The target is the mercuric transport protein periplasmic component from Betaproteobacteria.

Target sequence: MRNILMIAATNLWVSVALAGAPQTVTLDVKNMYCDLCPVTVRKSLEHVPGVAEAKVDFAQKTATVKFDPDRATAAVLVKATTDAGFPSAVHK

Starting minibinder sequence: SRRRRIVERQRERMIALLERYRDVVPSAPEAIRRLRGMEGQDSEDAIIRKTIIVMKAVDALVEKLGGPVAEEILREFNEIMSPLVPLAQ

All structures and binding changes described here come from computational prediction, not from measurement.

## Variant 1: Ile52→Trp and Met55→Trp

Both substitutions lie in the binder's third helix, where Ile52 packs against target Thr40 and Ala84, and Met55 against target Tyr33, Gly85 and Phe86. Predicted binding is far weaker, and the starting sequence remains the working design. No reliable bound arrangement emerges. Two bulky indole rings may overcrowd this surface, though either could be responsible.

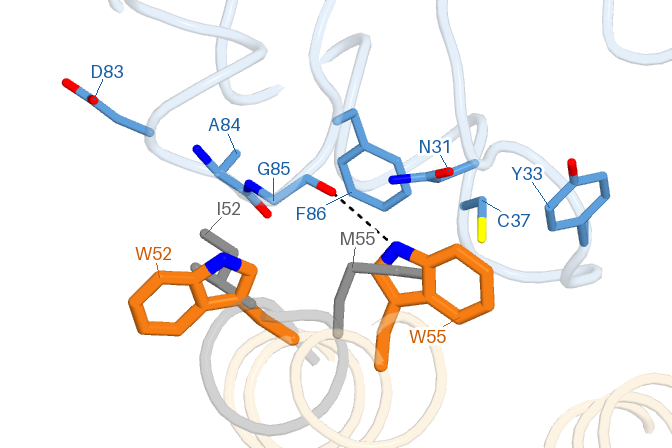
Ile52→Trp and Met55→Trp near target Tyr33, Ala84, Gly85 and Phe86, with old side chains gray, new ones orange and target residues blue. The close-ups each come from a single predicted structure, whose polar contacts are dashed; the discussion ignores those that don't recur across predictions.

## Variant 2: Leu84→Gly and Val85→Ala

In the binder's fourth helix, Leu84 and Val85 both rest on target Leu36, and Val85 also meets target Asp35. Shrinking them is predicted to be severely damaging. The binder cannot be placed with confidence, probably because the smaller residues leave Leu36 poorly covered. Glycine also tends to loosen helices.

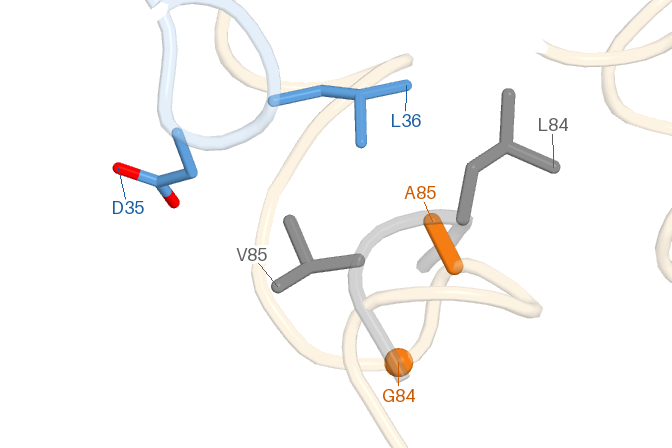
Leu84→Gly and Val85→Ala, laid onto the working design's pose, beside target Asp35 and Leu36.

## Variant 3: Asp59→Leu

Binder Asp59, in the third helix, forms a hydrogen bond with target Asn31. Leucine here is predicted to destabilize the complex greatly, leaving its geometry uncertain. Leucine's side chain cannot hydrogen-bond, so this single substitution suggests that Asn31 needs a polar partner.

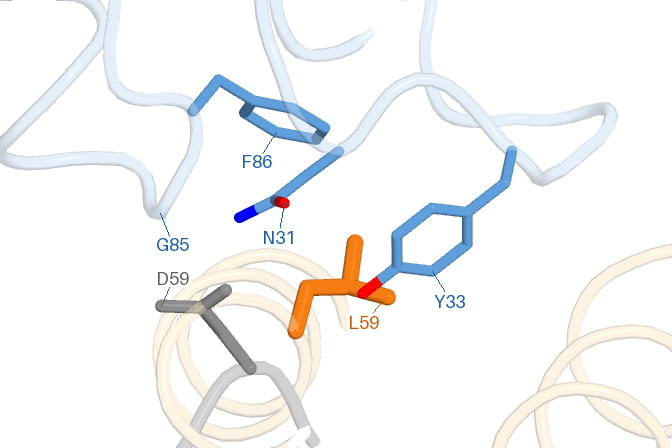
Asp59→Leu, laid onto the working design's pose, near target Asn31 and Tyr33.

## Variant 4: Asn78→Asp and Leu84→Ile

Asn78, in the binder's fourth helix, touches target Cys34 and hydrogen-bonds to the backbone of target Asp35, while binder Leu84 contacts target Leu36. The pair is computed to be highly unfavorable, and no dependable complex results. Aspartate would put a negative charge beside Asp35 and remove a hydrogen-bond donor, a plausible cause, although the isoleucine may contribute.

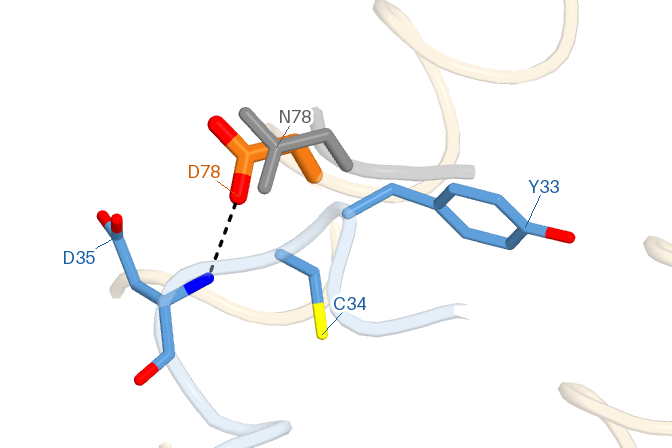
Asn78→Asp beside target Tyr33, Cys34 and Asp35.

## Variant 5: Phe77→Leu and Val85→Ile

Along the same binder helix, Phe77 leans on target Cys34, and Val85 on target Asp35 and Leu36. Together the substitutions are predicted to diminish binding, so neither is kept.

Leu77 makes no lasting contact with the target, whereas Ile85 retains valine's partners. Binder Ile48 gains target Val39, and binder Met55 trades target Phe86 for Cys34 and Cys37, but binder Ser82 loses its hydrogen bond to target Asp35. The lost contacts may outweigh the new ones.

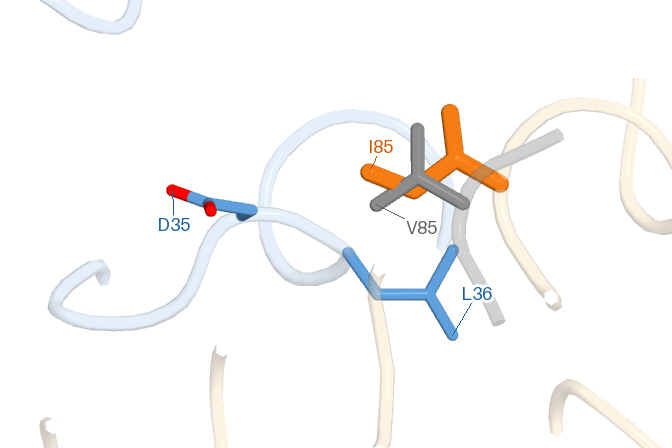
Val85→Ile next to target Asp35 and Leu36.

## Variant 6: Lys56→Glu

From the binder's third helix, Lys56 hydrogen-bonds to the backbone of target Asp83 and lies against target Gly85. With the charge reversed, predicted binding is weaker. Glu56 holds no consistent contact, likely because it cannot donate a hydrogen bond to a backbone carbonyl and is repelled by the acidic Asp83.

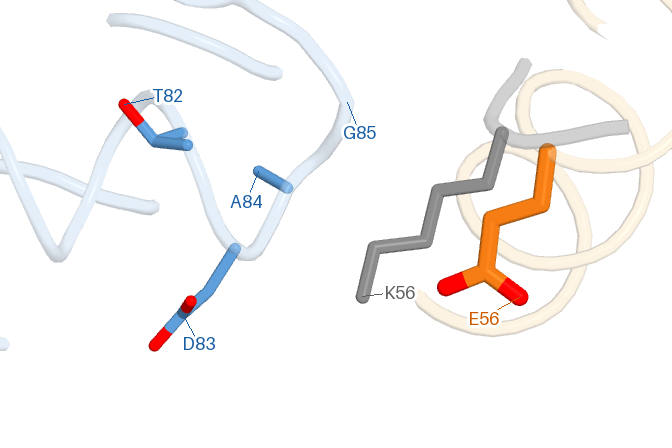
Lys56→Glu near target Asp83, Ala84 and Gly85.

## Variant 7: Glu44→Met and Ala88→Leu

Glu44, in the binder's third helix, forms a salt bridge with target Lys43. Ala88, in the binder's terminal loop, only grazes target Leu36, Val39 and Lys43. The variant is predicted to be very damaging, and the starting sequence still stands. Where this binder would sit is unclear. Losing the charge pair is a likely cause, but leucine could also be too large for its site.

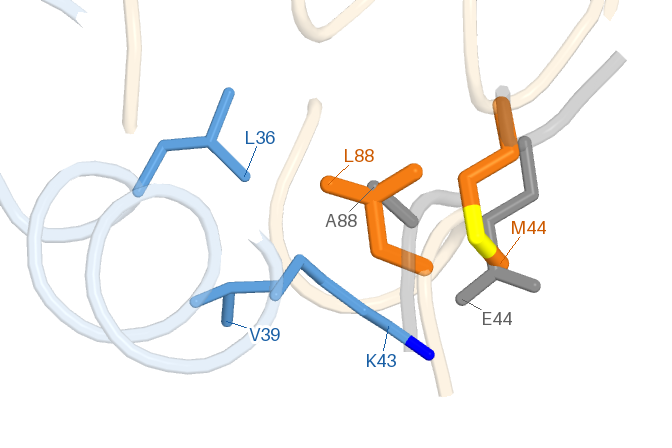
Glu44→Met and Ala88→Leu around target Leu36, Val39 and Lys43.

## Variant 8: Thr51→His

Binder Thr51 sits in the third helix, against target Leu36 and Thr40. Histidine is predicted to boost binding greatly, and this variant becomes the working design.

His51 keeps both contacts, reaches target Cys37 and adds a hydrogen bond to Thr40. Its imidazole ring seems to fill space that threonine leaves open while offering a polar nitrogen to the target's hydroxyl. Because nothing else is substituted, the predicted gain belongs to this residue.

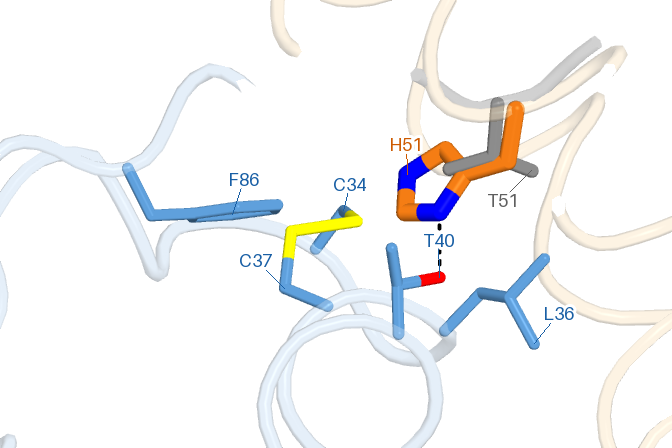
Thr51→His among target Leu36, Cys37 and Thr40.

## Variant 9: Met55→Phe and Leu74→Ser

In the working design, binder Met55 now touches target Asn31, Tyr33 and Phe86, and Leu74, in the binder's fourth helix, also meets Tyr33. The substitutions are predicted to be tolerated, without an advantage, and are not carried forward.

Phe55 adds target Cys37 and Gly85, and binder Ile48 picks up target Val39, but Ser74 only brushes Tyr33. Gains and losses may cancel, or neither may matter much.

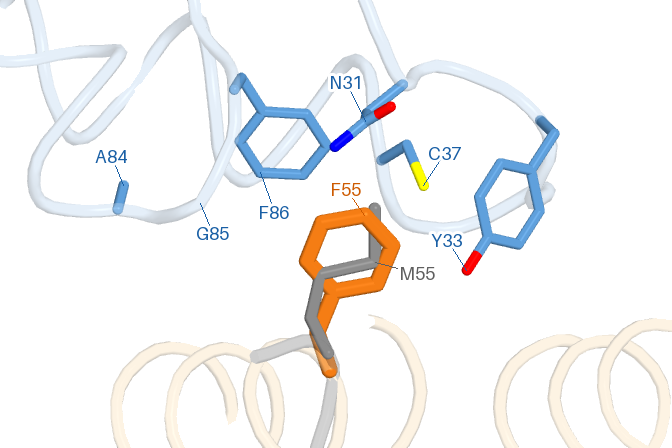
Met55→Phe amid target Asn31, Tyr33, Cys37, Gly85 and Phe86.

## Variant 10: Leu74→Asn and Leu84→Lys

These two binder leucines cover target Tyr33 and Leu36, respectively. Making both polar is computed to be strongly unfavorable, and no trustworthy binding mode appears. Since a variant with serine at binder position 74 is tolerated, the likelier cause is the charged Lys84 facing hydrophobic Leu36.

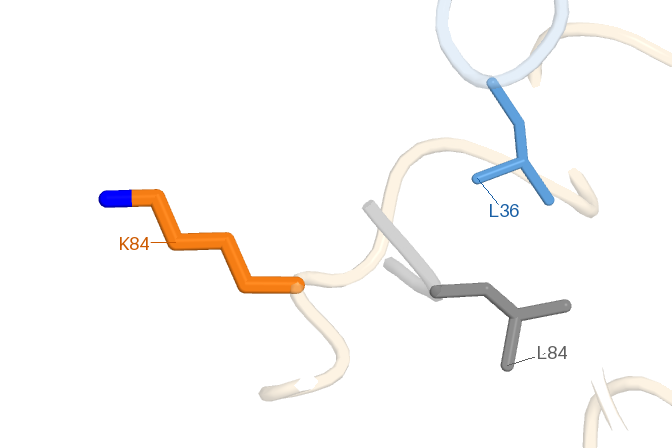
Leu84→Lys, laid onto the working design's pose, beside target Leu36.

## Variant 11: Val58→Met and Leu84→Trp

Val58, in the binder's third helix, has no regular target partner, while binder Leu84 lies on target Leu36. Predicted binding is essentially unchanged, as is the working design. Met58 also stays off the target, and Trp84 preserves the Leu36 contact. Position 84 apparently has room for a large hydrophobic ring but gains little from it.

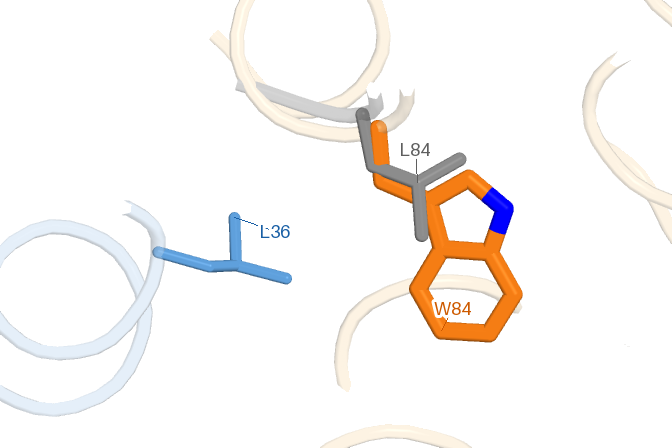
Leu84→Trp against target Leu36.

## Variant 12: Leu74→Lys and Ala88→Val

Binder Leu74 contacts target Tyr33, and binder Ala88 lies just within reach of target Leu36, Val39 and Lys43. This combination is predicted to be advantageous, and both substitutions join His51 in the working design.

Lys74 still rests on Tyr33, as lysine's long hydrocarbon stem allows, and Val88 now packs against Val39. That added hydrophobic contact is a reasonable explanation, although the two effects cannot be separated.

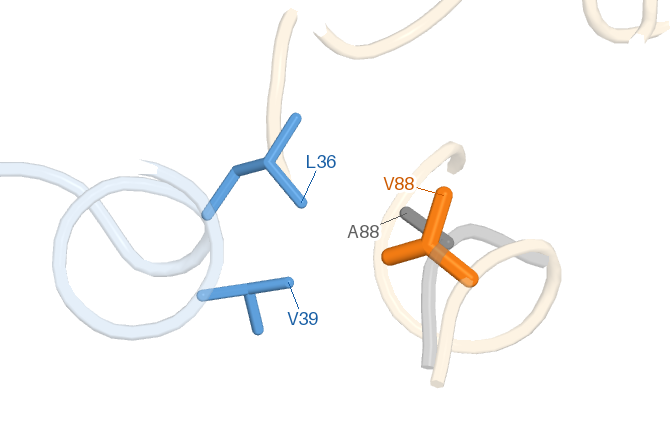
Ala88→Val near target Leu36 and Val39.

## Variant 13: Phe77→Met

Binder Phe77 now contacts both Tyr33 and Cys34 of the target. Methionine is computed to be about neutral and is not adopted. Met77 keeps only Tyr33, and binder Met55 loses touch with target Asn31. Neither an aromatic ring at position 77 nor its contact with Cys34 appears essential.

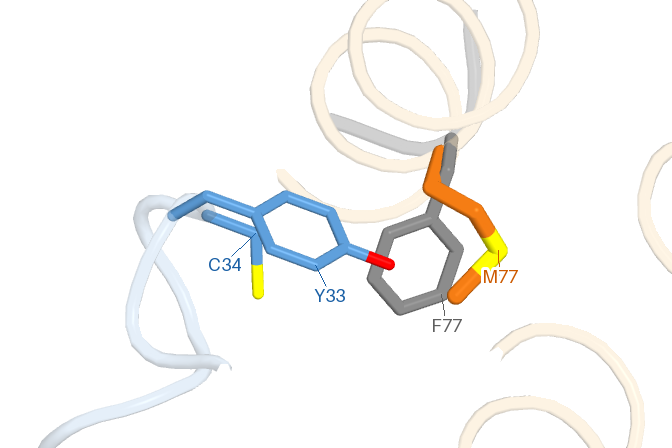
Phe77→Met beside target Tyr33 and Cys34.

## Variant 14: Met55→Gln and Phe77→Lys

Here binder Met55 touches target Asn31, Tyr33, Gly85 and Phe86, while binder Phe77 spans target Tyr33 and Cys34. The two substitutions are predicted to stabilize the complex, and the working design takes both.

Gln55 gives up Tyr33 but hydrogen-bonds to the backbone of Asn31 and still packs on Gly85 and Phe86. Lys77 retains only Tyr33. Elsewhere, binder Lys56 gains target Ala84, and binder Met81 loses target Cys34. Glutamine, close to methionine in length, may help by pairing with an exposed backbone group on the target's loop.

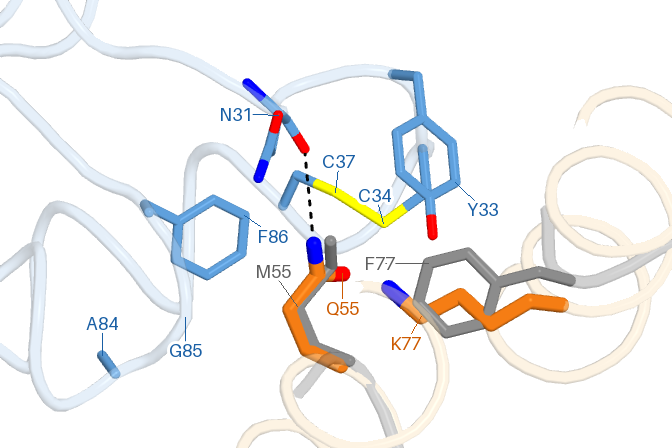
Met55→Gln and Phe77→Lys near target Asn31, Tyr33, Cys34, Gly85 and Phe86.

## Variant 15: Gly37→Glu and Lys77→Phe

Gly37, in the binder's second helix, makes no persistent target contact, and binder Lys77 touches target Tyr33. Predicted binding stays about level, so the working design is retained.

Glu37 remains away from the target, while Phe77 recovers target Cys34. Binder Val58 and Val62 gain Tyr33 and binder Asp59 packs closer to target Asn31, but binder Lys56 loses packing on target Asp83 and Ala84. Since restoring phenylalanine costs little, Gln55 probably accounts for the previous variant's predicted gain.

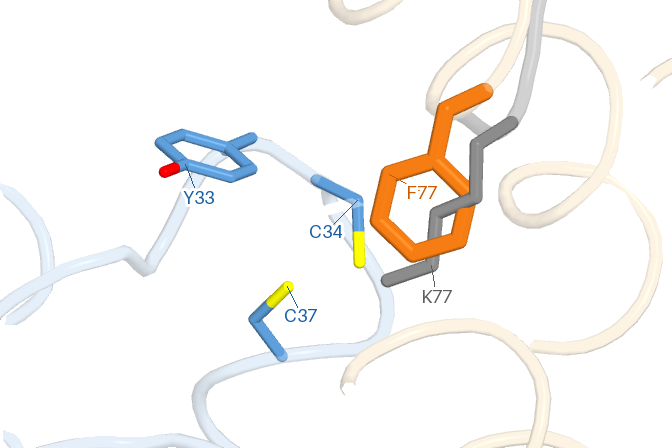
Lys77→Phe near target Tyr33, Cys34 and Cys37.

## Variant 16: Lys77→Tyr and Val85→Ile

Binder Lys77 lies against target Tyr33, and binder Val85 against target Asp35 and Leu36. The pair is predicted to be tolerated, with no clear benefit, and is set aside.

Tyr77 adds target Cys34, and Ile85 keeps valine's contacts. Binder Gln55 gains a hydrogen bond to the backbone of target Gly85, and binder Glu44 and Val58 pack on target Lys43 and Tyr33, respectively. However, binder Lys56 loses packing on target Asp83, and binder Ser82 loses its bond to Asp35, as in the other Ile85 variant. These shifts may offset one another.

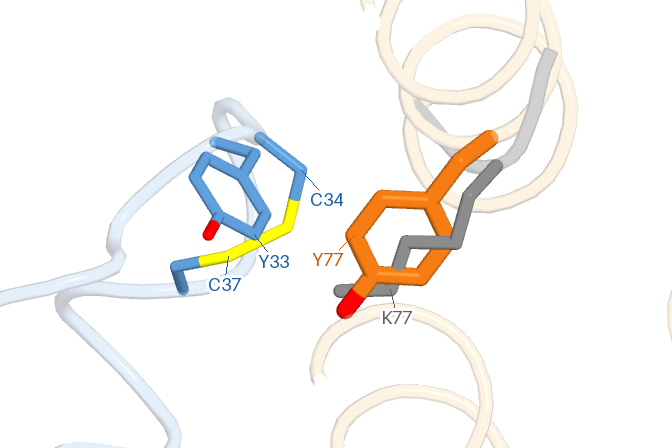
Lys77→Tyr near target Tyr33, Cys34 and Cys37.

## What the predictions favor

The best design overall is variant 14, carrying Thr51→His, Met55→Gln, Leu74→Lys, Phe77→Lys and Ala88→Val. Its interface is modelled with confidence, and its predicted binding is far stronger than the starting design's.

Final sequence: SRRRRIVERQRERMIALLERYRDVVPSAPEAIRRLRGMEGQDSEDAIIRKHIIVQKAVDALVEKLGGPVAEEIKREKNEIMSPLVPLVQ

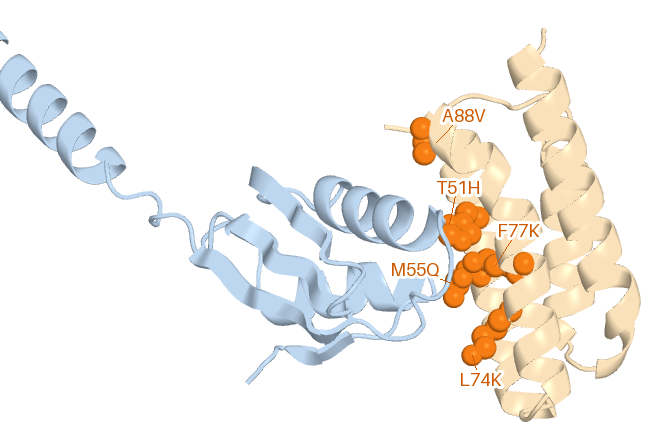
The final complex, with the target pale blue, the binder pale orange and side chains that differ from the start as orange spheres.

The predictions favor a binder whose third and fourth helices cover the target's Leu36 and Thr40. Histidine at binder position 51 brings the clearest gain, combining packing with a hydrogen bond to Thr40. Hydrophobic side chains at binder positions 48, 52, 81, 84 and 85 surround it, and valine at 88 extends the cover to target Val39.

Around that center, the favored binder residues match the target's polar groups: Glu44 for Lys43, Gln55 and Asp59 for Asn31, Lys56 for the Asp83 backbone, and Asn78 and Ser82 for Asp35. Binder positions 74 and 77 are more permissive, with long side chains that reach target Tyr33 serving well.

The clearest things to avoid in the binder are leucine at 59 and a negative charge at 56. Paired substitutions also argue, less decisively, against tryptophans at both 52 and 55, tiny residues at 84 and 85, lysine at 84, aspartate at 78 and losing the salt bridge at 44.